Q: The target is an AlpA family phage regulatory protein from Pseudomonadota: MVSPLLRRPKVQSASGLSRSTLYLRISQGLWTKPVSLGGRSVAWPESEIMALNAARIAGLPNDEVRLLVKQLEAARSQIAKGVSSNEKAKL

The starting nanobody, numbered sequentially along its chain, is: EVQLVESGGGLVQPGGSLRLSCAASGYIFSILFMGWYRQAPGKGREFVAAITRSGSTVYADSVKGRFTISRDNSKNTVYLQMNSLRAEDTAVYYCAALRFGPGFTRYWGQGTQVTVSS

Co-folded model of the target and the binder:
């Protein structure tokens, strides 16, 4: 399943983050890096925004949030490569 | 639900090594990552290390370079190799699993005692 891609203003309204806070969190590994749409255009999958919001609501420590960010970014590669059905069946 | 069974705790000298194991069973297909927390006497439970199904890892600063987390997916087992142990590593070590969707659910093992003492 492929989630919608949201531009920065929608990410800010969905997360409640200022622009500067969003990019600070990206630099700290606490938010996923955007996906390039070509040129200077970037966006984030909505599913990642929802997962990261849930992590803040649940109060996950920063180390676990960093691991979640790595997992979310890794999942992008599996979508692009056609993820093995064995991994999906287990999930 | 998810069941976590730890083993490998014990008494060890400073500078020594110990390997903890945590076997997971039950509804494990939705587990996002597994890891270890520890609780020293009179302190809160603190994060130690975690690993994803794909092998990505994270470590608390206090253990980085000395502890290594790994997993064997065929056994649904996570390991914590603890080297260069110090007295401050003395704690009950808890295996933890984090499931996502919807929200987050954390599962805990019963804990295994690690004591670093001469």
């Amino acid at each position: 399943m492929v989630s919608p891609l949201l531009r920065r203003p929608k990410v800010q309204s969905a997360s409640g983050l200022s622009r500067s806070t969003l990019y600070l969190r990206i630099s700290q590994g606490l938010w996923t890096k955007p996906v390039s749409l070509g040129g200077r255009s970037v966006a984030w999958p909505e599913s990642e925004i929802m997962a990261l919001n849930a992590a803040r609501i649940a109060g996950l420590p920063n180390d676990e949030v960093r691991l979640l960010v790595k997992q979310l970014e890794a999942a992008r590669s599996q979508i692009a490569k056609g993820v093995s059905s064995n991994e999906k069946a287990k999930l | 639900e998810v069941q976590l069974v730890e083993s490998g705790g014990g008494l060890v000298q400073p500078g020594g090594s110990l390997r903890l194991s945590c076997a997971a069973s039950g509804y494990i297909f939705s587990i996002l990552f597994m890891g270890w927390y520890r609780q020293a006497p009179g302190k809160g439970r603190e994060f130690v290390a975690a690993i994803t199904r794909s092998g990505s890892t994270v470590y608390a600063d206090s253990v980085k370079g000395r502890f290594t987390i790994s997993r064997d997916n065929s056994k649904n087992t996570v390991y914590l190799q603890m080297n260069s142990l110090r007295a401050e590593d003395t704690a009950v070590y808890y295996c933890a699993a984090l499931r996502f969707g919807p929200g987050f659910t954390r599962y805990w093992g019963q804990g295994t005692q690690v004591t670093v003492s001469s």

A: Every structure and outcome here comes from computation, not from measurement.

Q: What happens to the nanobody with I51M, T52K and F104M?

A: Predicted affinity falls sharply. In the template, the best design so far, CDR2's I51 only grazes target L67, while T52 rests against target L67 and Q71. F104 in CDR3 covers a nonpolar patch of target A54, A55, A58 and L60. The candidate has no reliable pose, so the loss cannot be traced to one mutation.

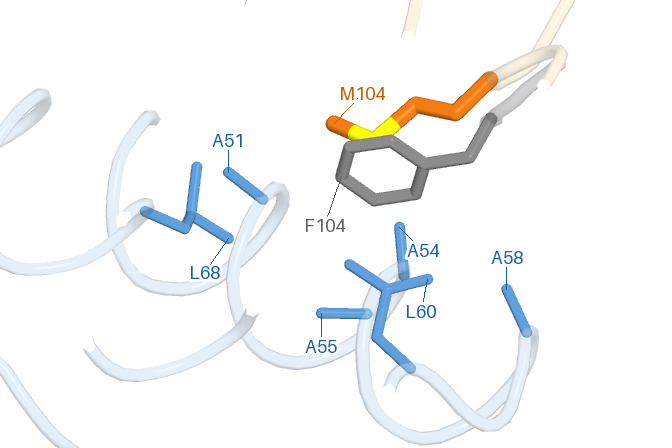
F104M on the template's pose near target A54, A55, A58 and L60, with the old side chain gray, the new one orange and target residues blue. Only one of the repeated predictions is pictured each time, with dashes for its possible hydrogen bonds; the discussion ignores those that don't recur across predictions.

Q: How do F33V and T57W fare?

A: They underperform badly in silico. F33 in CDR1 lies against target E64 and L67, and CDR2's T57 hydrogen-bonds through its backbone to target K70. Valine may leave a gap, or tryptophan may disturb that backbone, but no dependable pose emerges to tell.

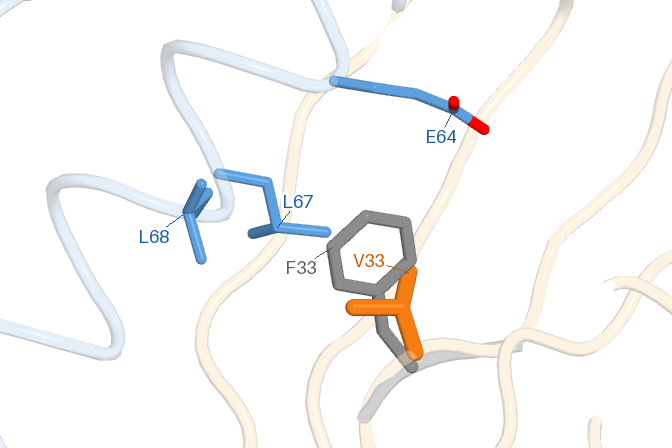
F33V on the template's pose, beside target E64, L67 and L68.

Q: And F29Y, S30P and F33Y, all in CDR1?

A: That candidate ranks far worse, and its placement is uncertain. Binder F29 and S30 have no steady target contact, though proline could reshape their loop. Tyrosine adds a hydroxyl to the ring that meets target E64 and L67.

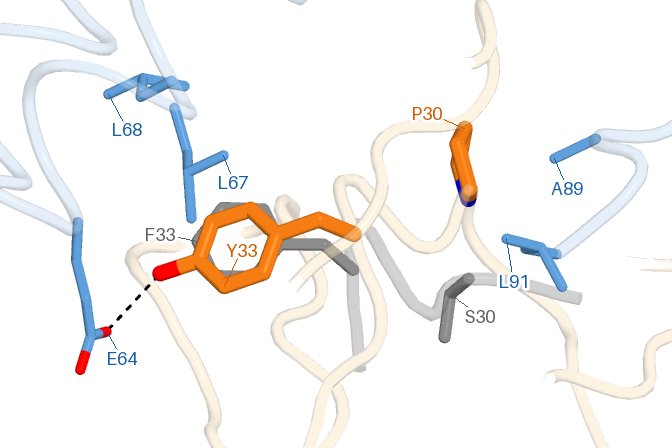
F33Y and S30P, with target E64, L67, L68 and L91.

Q: What about F33V with S56W and F104I?

A: The calculation strongly disfavors them and finds no convincing pose. Both phenylalanines give way to smaller, branched side chains, while CDR2's S56, which just brushes target L67, becomes bulky. Any of these could spoil the fit.

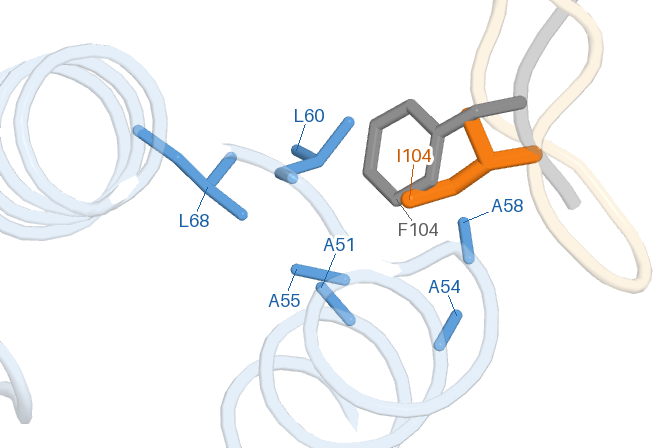
F104I near target A54, A55, A58 and L60.

Q: What do L32H and T52M do?

A: They are predicted to diminish binding greatly. L32 in CDR1 and T52 both lean on target Q71, with T52 also touching target L67. A more polar ring and a longer side chain may suit that spot poorly, though the modelled complex is too uncertain to show it.

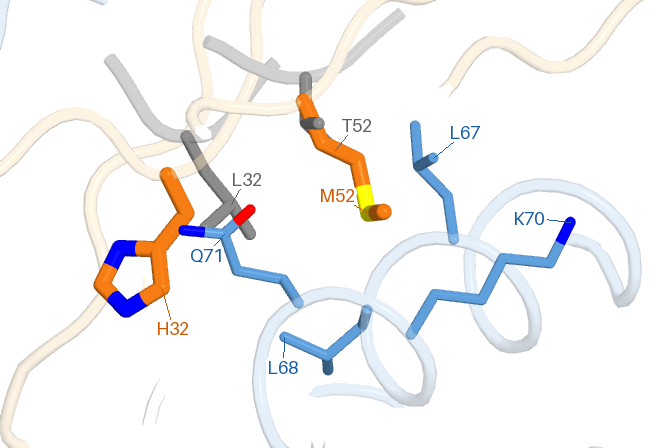
T52M and L32H around target L67, L68 and Q71.

Q: How does F33M with R106N compare?

A: Far worse in the ranking, with no trustworthy pose. R106 in CDR3 forms a salt bridge with target E64, which neutral asparagine cannot reproduce. Methionine also replaces the ring resting on that glutamate, so the effects are entangled.

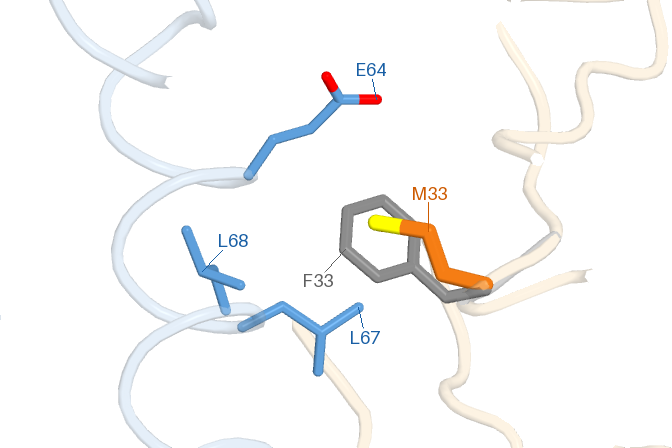
F33M on the template's pose, next to target E64, L67 and L68.

Q: Suppose the mutations are F29L, F33K and R106Y?

A: Predicted affinity drops steeply, and the pose is unresolved. Binder F29 has no stable contact to lose, but tyrosine removes the charge that pairs with target E64. Lysine at 33 might supply another, at the cost of putting charge beside nonpolar target L67.

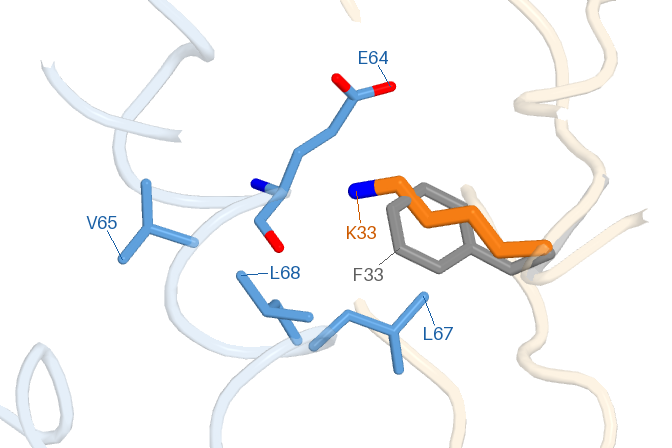
F33K among target E64, V65, L67 and L68.

Q: What about S30T alone?

A: The ranking is essentially unchanged. Neither serine nor threonine at this CDR1 position holds a contact with the target, which probably explains the indifference. The starting design remains the template.

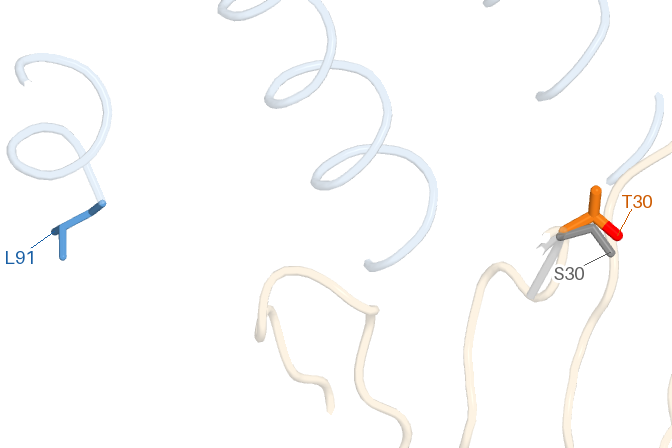
S30T, shown with target L91.

Q: How do L32Y, V58I and F104S turn out?

A: They underperform by a wide margin in silico. Binder L32, against target Q71, and CDR2's V58, against target D63 and L67, both grow. Small, polar serine seems a poor cover for the alanine-rich patch under F104, but without a credible pose the cause stays open.

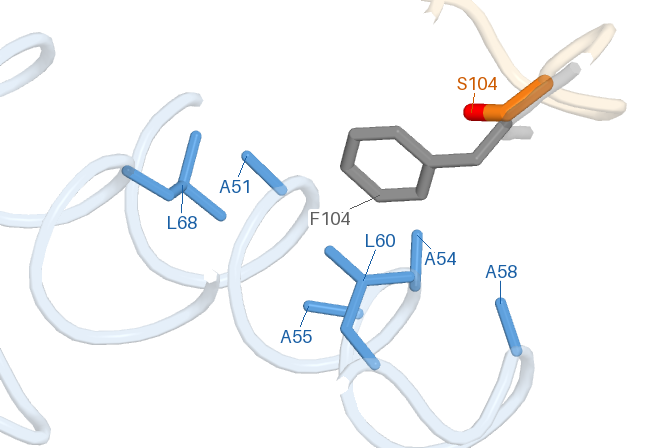
F104S on the template's pose, facing target A54, A55, A58 and L60.

Q: And L32F, S54W and F104P?

A: These are also heavily disfavored by the calculation, with no settled pose. Large rings replace binder L32 and CDR2's S54, which respectively touch and skim target Q71. Proline removes the ring at 104 and constrains the CDR3 backbone.

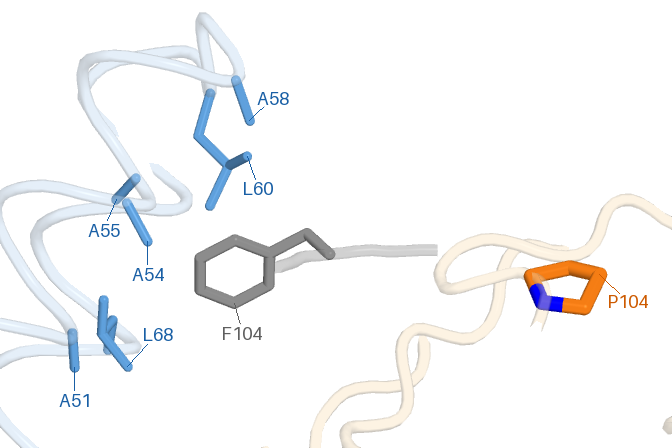
F104P on the template's pose, near target A54, A55, A58 and L60.

Q: What does F104L do by itself?

A: It ranks worse, and no reliable pose remains. Leucine is still hydrophobic, so that property alone appears insufficient. Target A54, A55, A58 and L60 probably need the reach and broad face of phenylalanine, since alanines offer little bulk to meet a smaller partner.

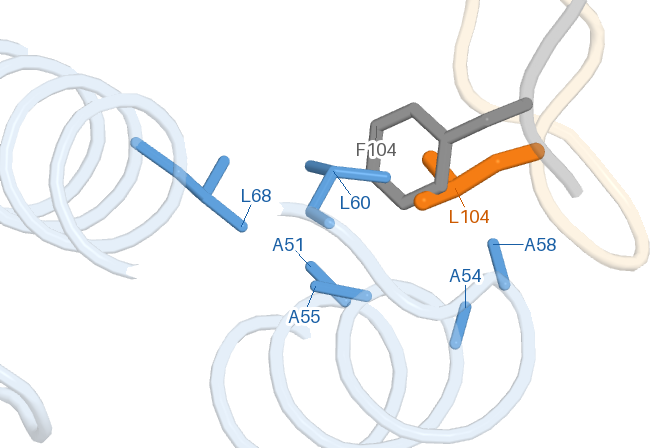
F104L opposite target A54, A55, A58 and L60.

Q: What is the result of V58E?

A: Predicted affinity rises. Valine sits against target D63 and L67, whereas glutamate keeps L67, touches target R66 and forms a salt bridge with target K70. That pairing plausibly outweighs the like charge of nearby D63. Binder T52 and S54 also gain hydrogen bonds to target Q71, while binder L32 loses its packing there and framework Y37 and F47 lose theirs on target E64. This becomes the template.

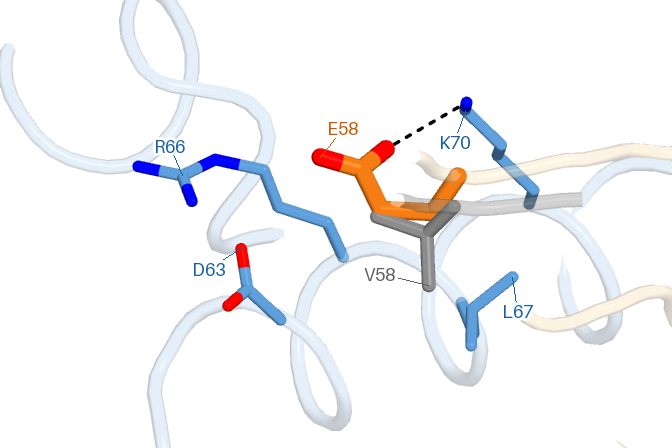
V58E among target D63, R66, L67 and K70.

Q: On that template, what do I28T and S56L do?

A: They are predicted to boost binding greatly, and both carry forward. Position 28 in CDR1 makes no lasting contact either way. Binder S56 by now rests on target K70, and leucine extends to target Q71 too, presumably covering the nonpolar stems of those long side chains. Binder F33 picks up target L68 and F47 regains target E64, although the hydrogen bonds from T52 and S54 disappear. Leucine is the likelier contributor, but it is not tested alone.

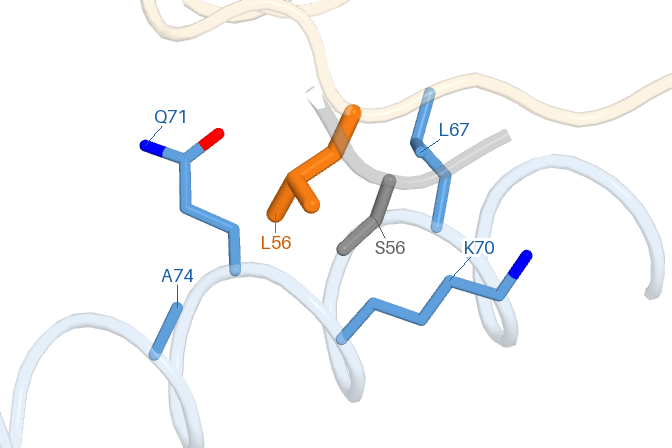
S56L beside target L67, K70, Q71 and A74.

Q: How about F33L and F104A?

A: The pair ranks far worse and yields no dependable pose. Binder F33 spans target E64, L67 and L68, where leucine would at least remain hydrophobic. Alanine strips the ring from the patch around target A55 and L60, making it the stronger suspect given F104L.

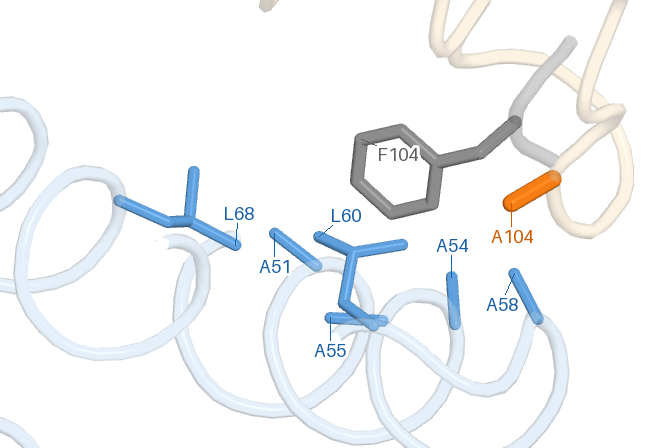
F104A near target A54, A55, A58 and L60.

Q: And F33L with L32V and S54T?

A: This candidate outperforms the template in silico and replaces it. Binder L33 retains target E64, L67 and L68, so a ring is dispensable here, which further implicates F104A in the previous loss. V32 trades glancing contact with target L68 and Q71 for packing against target L91. T54 hydrogen-bonds to target Q71 where serine had no steady contact, and T52 recovers its own bond. Binder F100 reaches target L91, and F104 gains target L68 but loses A58. The gain cannot be assigned to any single mutation.

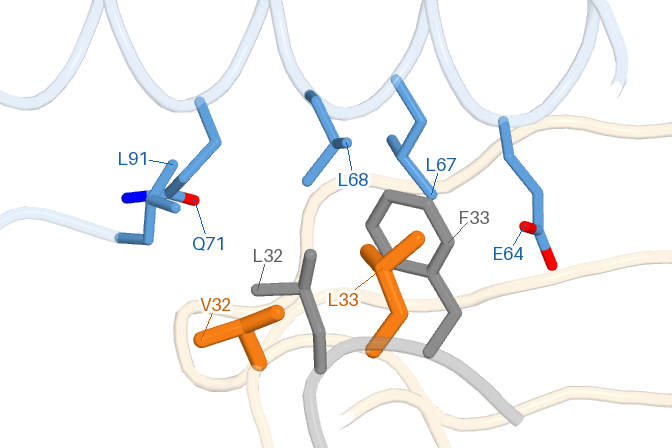
F33L and L32V, with target E64, L67, L68, Q71 and L91.

Q: What comes of L33G, F100M and R106K?

A: Predicted affinity falls a long way, and the pose shifts. Glycine gives up the packing on target E64, L67 and L68, merely grazing L67. CDR3's F100 lies against target A51 and L91, but methionine only skims A51 and L68. Lysine preserves the salt bridge with target E64, so lost nonpolar packing is the more likely cause.

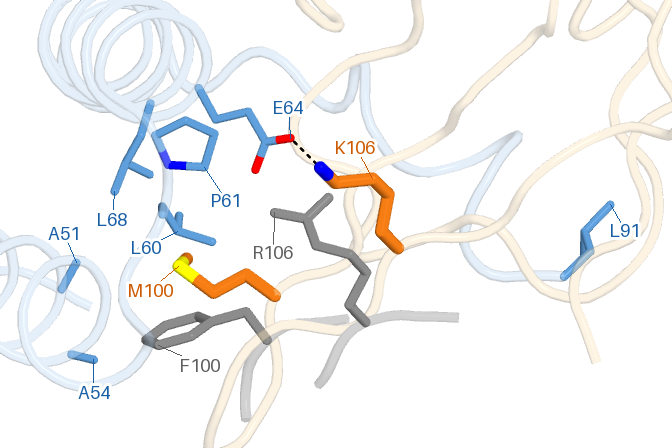
F100M and R106K, with target A51, L60, E64, L68 and L91.

Q: How does I51W do?

A: The calculation disfavors it. Tryptophan makes only the same faint contact with target L67 as isoleucine. Binder T54 and F104 even add packing on target Q71 and A58, respectively, so the contacts do not explain the decline.

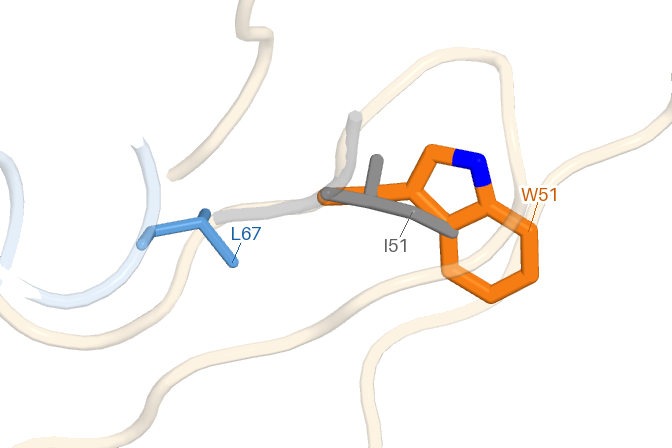
I51W, shown with target L67.

Q: What about T28I and F29E?

A: Predicted affinity holds about level, and the template stays. Neither CDR1 position engages the target steadily, before or after. Restoring isoleucine at 28 with little effect fits the idea that S56L drove the earlier gain.

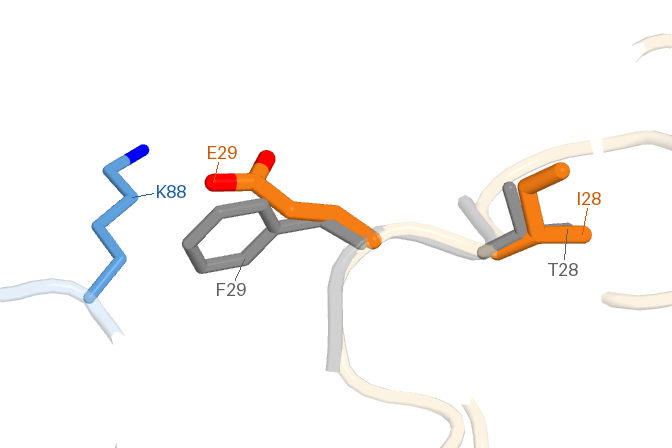
F29E and T28I, shown with target K88.

Q: And F29E on its own?

A: It too ranks about the same and is not kept. Like phenylalanine, glutamate finds no steady partner on the target, so even this large chemical change seems to matter little at the interface.

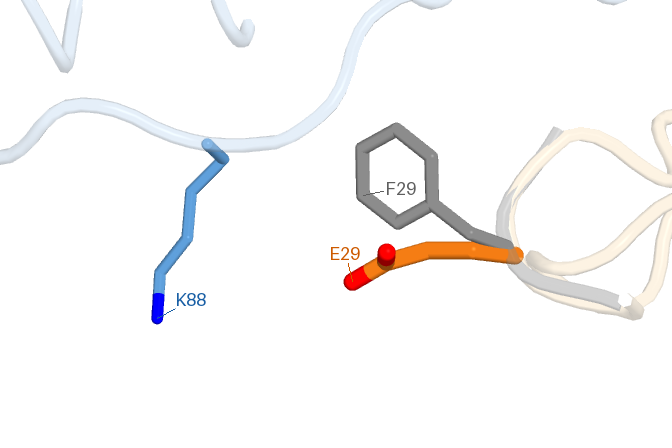
F29E, shown with target K88.

Q: Which design is best overall?

A: The one carrying I28T, L32V, F33L, S54T, S56L and V58E, which ranks far better than the start and has a confidently predicted interface: EVQLVESGGGLVQPGGSLRLSCAASGYTFSIVLMGWYRQAPGKGREFVAAITRTGLTEYADSVKGRFTISRDNSKNTVYLQMNSLRAEDTAVYYCAALRFGPGFTRYWGQGTQVTVSS

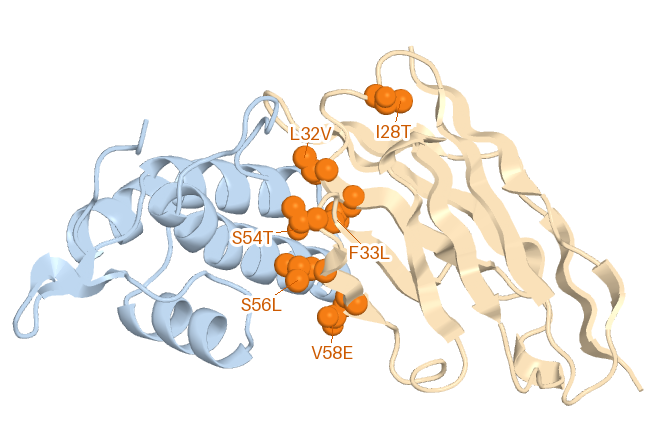
The final complex, with the target pale blue, the binder pale orange and side chains that differ from the start as orange spheres.

Q: What does this target want from a binder?

A: The predictions favor nonpolar cover for its helical surface, with polar partners alongside. In CDR3, they favor phenylalanine at 104 over target A54, A55, L60, L68 and L91, supported by binder L98 on target L60 and F100 on target A51 and L91. In CDR1, leucine at 33 suffices against target E64, L67 and L68, with valine at 32 meeting target L91.

In CDR2, the favored design has glutamate at 58 to pair with target K70, and leucine at 56 across target K70 and Q71. Small hydroxyl-bearing threonines at 52 and 54 hydrogen-bond to target Q71, while the backbone at 57 bonds to K70. Target E64 is held by a positive charge at binder 106, a hydrogen bond from framework Y37 and packing from F47.

The calculations argue against replacing F104, even with leucine, and against tryptophan at binder 51. Glycine at 33, loss of the ring at 100 and loss of charge at 106 also look risky, though each appears only alongside other mutations. The substitutions at binder 29 and 30 that are tested alone offer no predicted gain.